The starting design was an antibody Fv modelled against a Cro/Cl family transcriptional regulator from Burkholderiales. All structures and binding outcomes described here were computational predictions, and none was measured.

Target: MNGIEKTIAHFKSLSGVARALNLSGYQVVQQWRESGRVPAEYCPKIEELTEGEVRCEELNDRVNWAYLRQTSVASTAVG

Starting design: VH: EVQLVESGGGLIQPGGSLRLSCAASGLTFSRYEMHWVRQAPGKGLEWVSVLSYSGNTYYADSVKGRFTISRNNSKNTLYLQMNSLRAEDTAIYYCARFGESDSDSWGQGTLVTVSS VL: DIQMTQSPSSVSASVGDRVTITCRASQGLEDDFAWYQQKPGKAPQLLIYAASNLASGVPPRFSGSGSGTDFTLTITSLQPEDFASYYCQQDGSSFFITFGGGTKVEIK

Modelled complex:
């Protein structure tokens, strides 16, 4: 909800978001706005492209992002 | 201060090729959506192409398949490769960063003339 | 694709006059809408962004309004330096940026 609006503002337009994420059209972003959730596969890309201004937690509430953030480096580094 | 400088324009015969360059100072291209916009003599503005934030490329129908937008990040330079040029491609070509909220950046343009 | 109809194509006015320029989109989008000013022999410059917000350094005699399909640029007290062409711009539904056909403002 707020994260989706922040994303649109960051990329200046619905079409700007679609171009940044290589979506089929701006209508996909409208569907996300209406549903209030971005599919999980796009959330890390949005956070990366916005350099952290928009966080995955602001985009999708169905994923335990806190868990993923705290375990990802540990699983690769200590191997 | 952001500055954009286009180069590479000139006179070319139909069917020929040109590569335009846009050198930037004061900005890092990989952080911005960059555009080419053209203006035929005495006419309005026509959008040509965009290189998106993530490197995806999109083109106006009138140039699709003939023009290629690209960049070289180490040289901080945007390119427009123009192939199979036609008389209707005659225009001043601008590179532009459309505004973050309250500002924009445009070069001064480079003239491409396609004439037999 | 979005068609932008800008009117009038030209206007002749005196210093101090109010000038109104309109753009009509063939379909409404919630995408950003902008106005650009282009003086003869120069590159365009951003004037209004997000339909109604003044770009940096733009004098308050300029204003923008509208939403959906109908947008308006107004100059409330025309000055000699406002002699220019004006273009509307909208980010379109097919990844296209679309400019209006332009309005040339001539000072008497």

Numbering runs sequentially along each chain, with antibody residues marked VH or VL. The Fv sat against a patch of target helices and loops. VH E33 and VL D91 formed salt bridges with target R19, while VH S52, N56 and Y58 hydrogen-bonded to its backbone. To one side, VH Y53 lay against target F11 and A20, and VH R31 paired with target E51. The light chain also held target S13, L14 and S15 through VL D31.

## Candidate 1: VH 50 and 53

Two VH mutations came together: V to S at position 50, which had grazed target R19, and Y to R at position 53, which had rested on target F11 and A20. Predicted affinity fell relative to the starting design, and no reliable pose emerged. A charge beside that nonpolar patch may have been unfavorable, but neither mutation was tested alone.

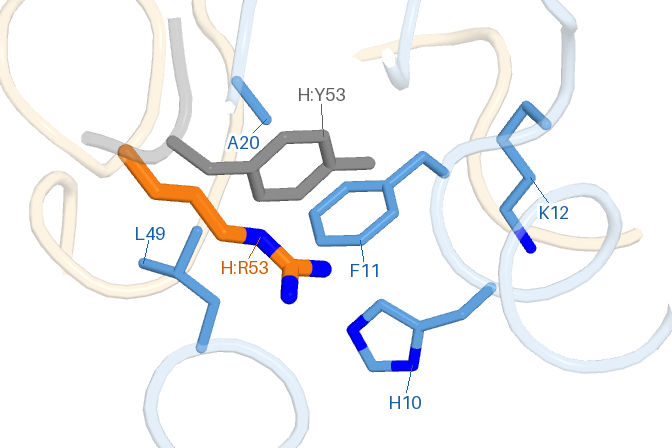
VH Y to R at position 53, overlaid on the earlier pose, with the old side chain gray, the new one orange and target H10, F11, K12, A20 and L49 blue. Dashes in these pictures mark polar contacts in a single prediction; only those that persist from model to model count as bonds in the text.

## Candidate 2: VH 31

R to Y at VH position 31 replaced the salt-bridge partner of target E51. The predicted effect was negative, and the complex could not be placed with confidence. Loss of the charge pair was the likely cause.

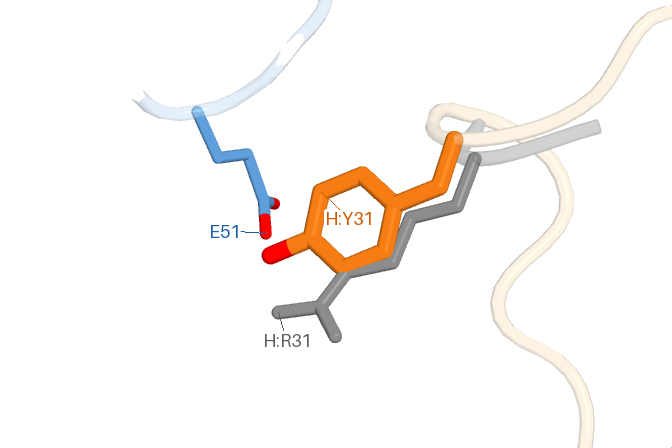
VH R to Y at position 31, beside target E51.

## Candidate 3: VH 53

Y to I at VH position 53 exchanged the ring lying on target F11 and A20 for a branched aliphatic group. Predicted affinity rose, making this candidate the incumbent. Isoleucine kept the contact with target F11, suggesting that a compact hydrophobe suited the patch better.

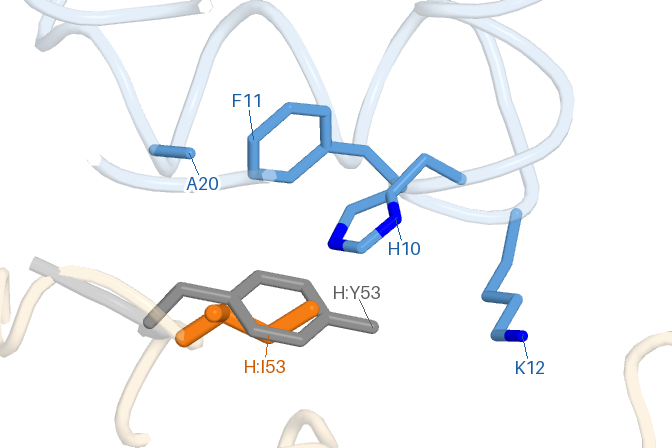
VH Y to I at position 53, near target F11 and A20.

## Candidate 4: VH 33 and 58

This candidate combined E to S at VH position 33 with Y to G at VH position 58. The glutamate had paired with target R19, while the tyrosine had leaned on that arginine and hydrogen-bonded to its backbone and to target N22. Predicted affinity fell sharply, leaving no dependable pose. Stripping two partners from target R19 probably explained it, though their shares could not be separated.

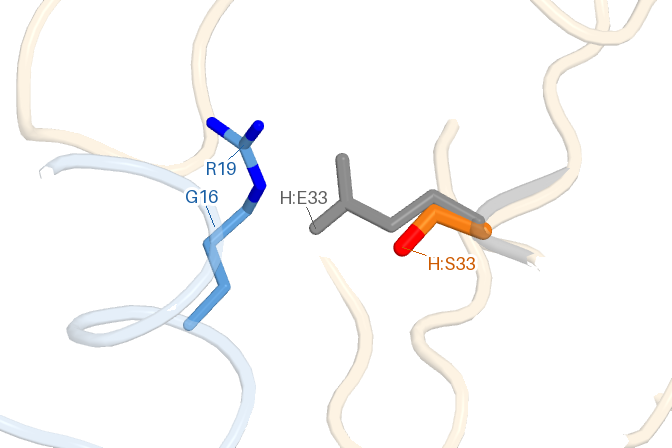
VH E to S at position 33, overlaid on the earlier pose near target G16 and R19.

## Candidate 5: VH 33

E to D at VH position 33 shortened the acid that bridged to target R19. The predicted effect was strongly negative, and the binding arrangement was uncertain. Since the charge was unchanged, the salt bridge probably depended on glutamate's reach and geometry.

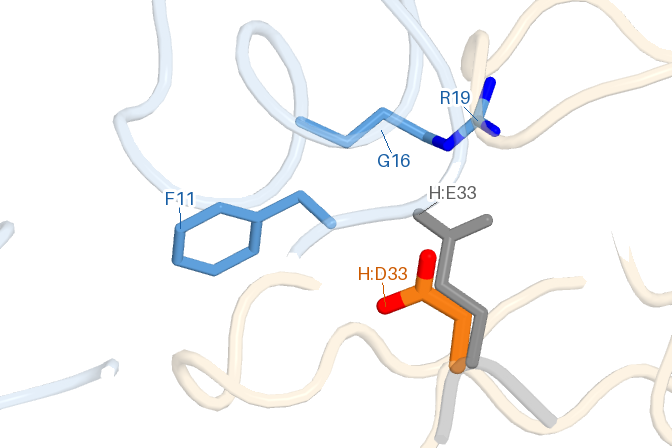
VH E to D at position 33, overlaid on the earlier pose near target F11, G16 and R19.

## Candidate 6: VH 54 and VL 29

S to A at VH position 54 accompanied L to F at VL position 29. The serine had touched target A20 and L49 and hydrogen-bonded to the former's backbone; the leucine had no consistent target contact. Predicted affinity was essentially unchanged, so neither mutation was kept.

VH A54 retained the packing without the hydrogen bond, and VL F29 brushed target Y26. The backbones of VL E30, D91 and S94 gained hydrogen bonds to target Y26, S15 and R19, respectively. Gains and losses may have cancelled, or each may have mattered little.

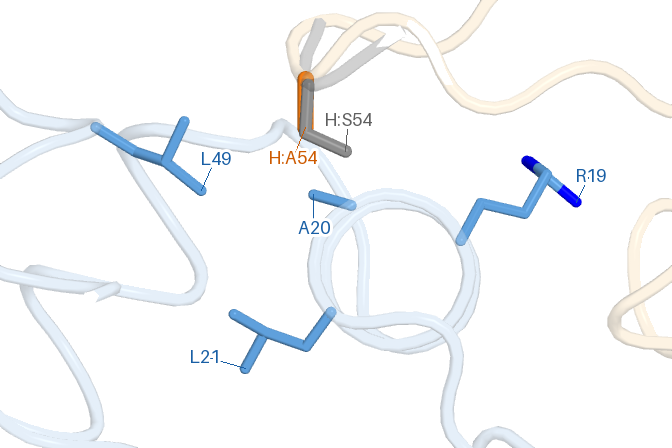
VH S to A at position 54, near target A20 and L49.

## Candidate 7: VL 92 and 94

G to Y at position 92 and S to L at position 94 enlarged two VL residues that had only skimmed target S15 and Y26. Predicted affinity fell steeply, and no trustworthy pose was found. The loop may have lacked room, or needed glycine's flexibility; either mutation could have been responsible.

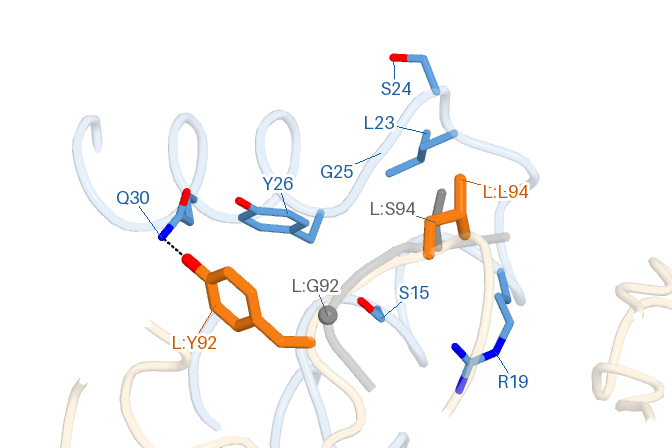
VL G to Y at position 92 and S to L at position 94, near target S15, R19 and Y26.

## Candidate 8: VH 33

E to A at VH position 33 removed a carboxylate paired with target R19. A large fall in predicted affinity followed, with the pose unresolved. VL D91 apparently could not make up for the missing salt bridge.

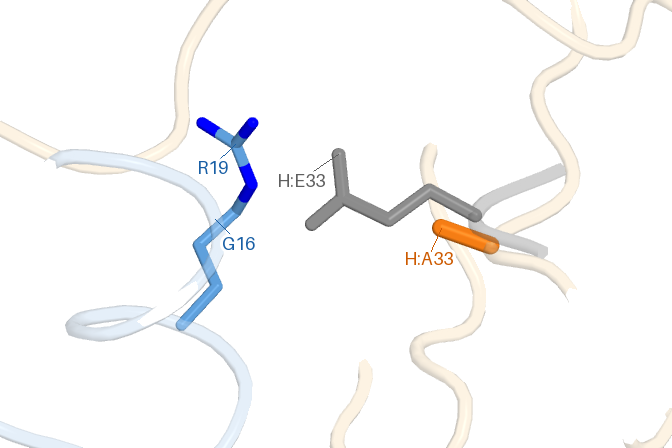
VH E to A at position 33, overlaid on the earlier pose beside target G16 and R19.

## Candidate 9: VH 58

Y to W at VH position 58 enlarged the ring that lay on target R19 and hydrogen-bonded to its backbone and to target N22. The predicted effect was negative. Tryptophan still lay against the arginine but made neither hydrogen bond, and VH N56 lost its bond to the same backbone. Aromatic packing alone seemed a poor substitute for tyrosine's polar contacts.

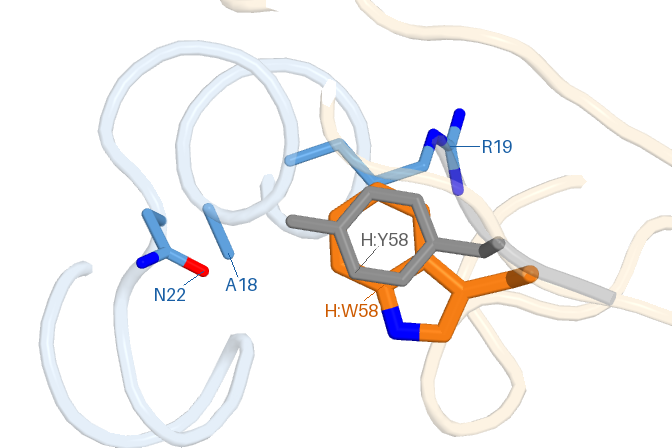
VH Y to W at position 58, with target A18, R19 and N22.

## Candidate 10: VH 54

S to G at VH position 54 deleted the side chain that touched target A20 and L49 and bonded to the A20 backbone. Predicted affinity rose, and the mutation joined VH I53 in the incumbent. Glycine made only glancing contact with those target residues, so the contacts did not explain the gain. It may have let the loop turn with less strain.

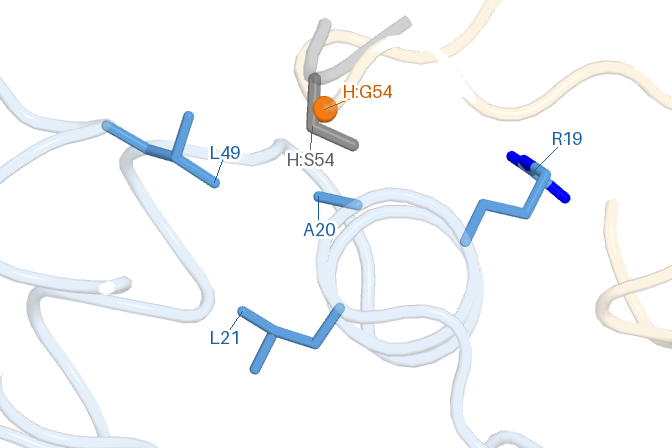
VH S to G at position 54, near target A20 and L49.

## Candidate 11: VH 33 and VL 91

E to R at VH position 33 and D to G at VL position 91 replaced both acids paired with target R19. The aspartate had also hydrogen-bonded to target S13 and, through its backbone, S15. Predicted affinity fell.

The Fv adopted a different pose: VH R33 met target Q30 and Q31 and formed a salt bridge with target E34, while the VL G91 backbone bonded to target Q30. These contacts apparently did not repay the loss of the original network.

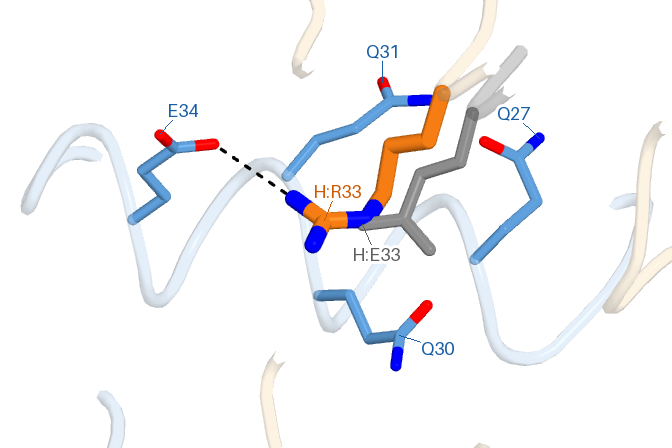
VH E to R at position 33, with the old binder overlaid on the new pose near target Q27, Q30, Q31 and E34.

## Candidate 12: VH 52

S to A at VH position 52 took the hydroxyl from a residue that touched target R19 and hydrogen-bonded to its backbone. The predicted effect was positive, and the mutation was carried forward. Alanine kept only the packing. With VH N56 and Y58 also bonding to that backbone, the hydroxyl may have cost more to bury than it returned.

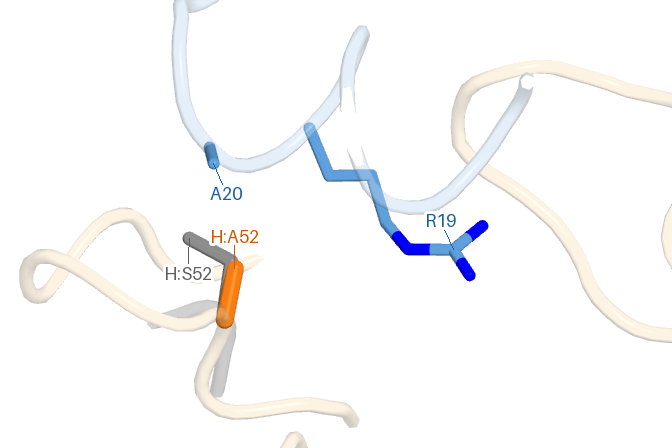
VH S to A at position 52, beside target R19 and A20.

## Candidate 13: VH 52

A to V at VH position 52 added bulk where the incumbent's alanine met target R19. Predicted affinity fell a long way. Valine still touched the arginine, and the VL G92 backbone gained a hydrogen bond to target S15, so the contacts offered no clear cause. Crowding by the branched side chain was plausible.

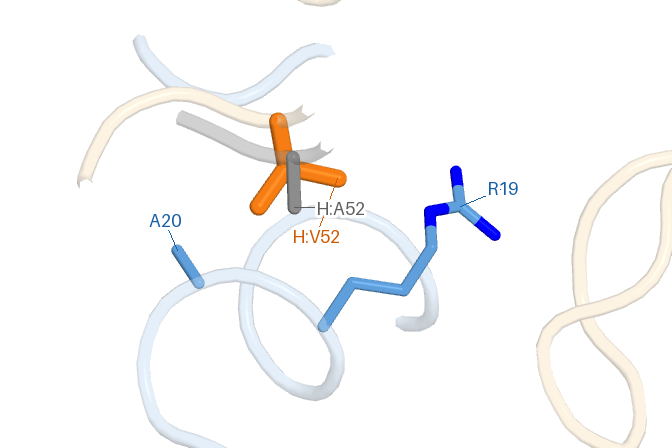
VH A to V at position 52, beside target R19 and A20.

## Candidate 14: VH 56

N to S at VH position 56 shortened a residue that hydrogen-bonded to the backbones of target R19 and A20. Predicted affinity fell. Serine only brushed target R19 and N22, probably lacking the amide's reach. Elsewhere, VL F95 gained contact with target A18, R19 and S24, while VL D91 lost its backbone bond to target S15.

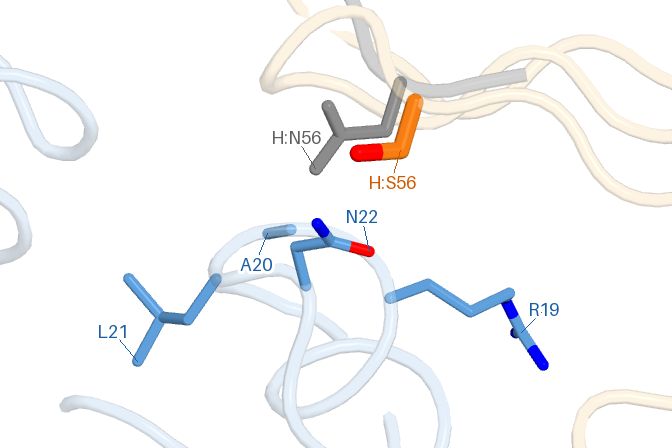
VH N to S at position 56, near target R19, A20, L21 and N22.

## Candidate 15: VH 100

E to Q at VH position 100 neutralized a side chain resting against target K12. Predicted affinity held about steady, and the incumbent stayed. Glutamine made only faint contact with the lysine, and VL E30 lost its packing against target Y26. The negative charge seemed to contribute little here.

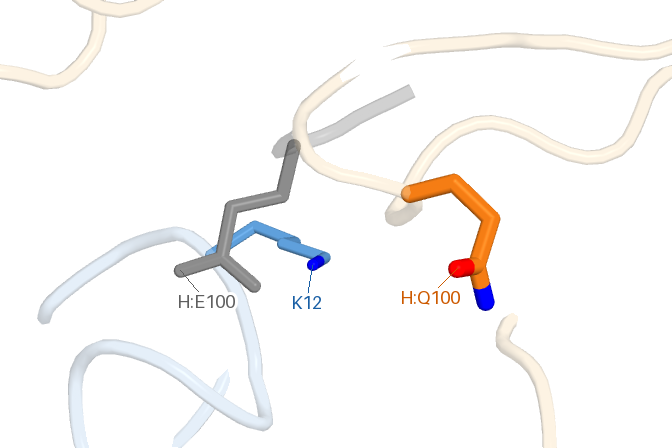
VH E to Q at position 100, with the old binder overlaid on the new pose beside target K12.

## Candidate 16: VH 100 and VL 29

E to Y at VH position 100 was paired with L to F at VL position 29. The glutamate had rested on target K12, whereas the leucine had no lasting target contact. The predicted effect was positive, and both mutations were kept.

VH Y100 lay against target K12, and VL F29 grazed target Y26. An aromatic ring can suit both the hydrocarbon stem and the charge of lysine, which may have helped. Neither mutation was isolated, however, so the gain belonged to the pair.

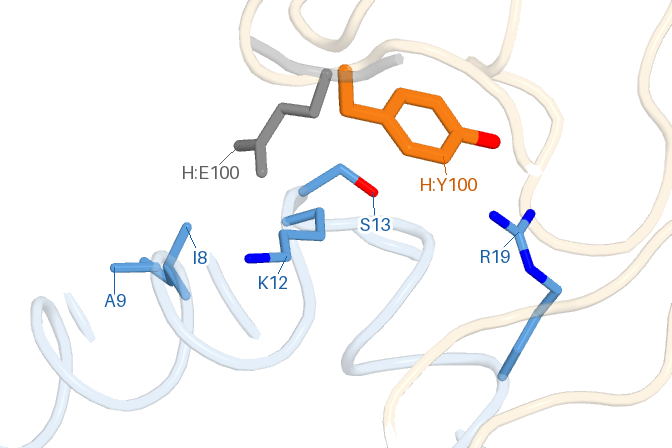
VH E to Y at position 100, near target I8, A9, K12 and S13.

## The final design and the target's preferences

Candidate 16 was the best overall, with a confidently modelled interface and predicted affinity far above the start. Its accumulated mutations gave VH A52, I53, G54 and Y100, plus VL F29.

Final design: VH: EVQLVESGGGLIQPGGSLRLSCAASGLTFSRYEMHWVRQAPGKGLEWVSVLAIGGNTYYADSVKGRFTISRNNSKNTLYLQMNSLRAEDTAIYYCARFGYSDSDSWGQGTLVTVSS VL: DIQMTQSPSSVSASVGDRVTITCRASQGFEDDFAWYQQKPGKAPQLLIYAASNLASGVPPRFSGSGSGTDFTLTITSLQPEDFASYYCQQDGSSFFITFGGGTKVEIK

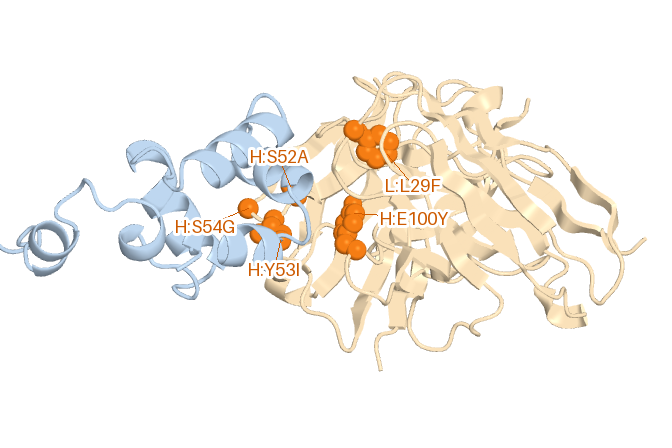
The final complex, with the target pale blue, the binder pale orange and side chains differing from the start as orange spheres.

The predictions favored a binder built around target R19. That meant glutamate at VH 33 for the salt bridge, asparagine at VH 56 for backbone hydrogen bonds, and tyrosine at VH 58 for both packing and hydrogen bonding. VL D91 also paired with that arginine, though it was never changed alone. Farther out, they favored arginine at VH 31 opposite target E51, a compact hydrophobe at VH 53 against target F11, and very small residues at VH 52 (alanine) and VH 54 (glycine). Aromatics at VH 100 and VL 29 were favored together.

The changes to avoid, as modelled, were shortening or removing the acid at VH 33, branching at VH 52, shortening VH 56, placing tryptophan at VH 58 or tyrosine at VH 31, and enlarging VL 92 and 94 together.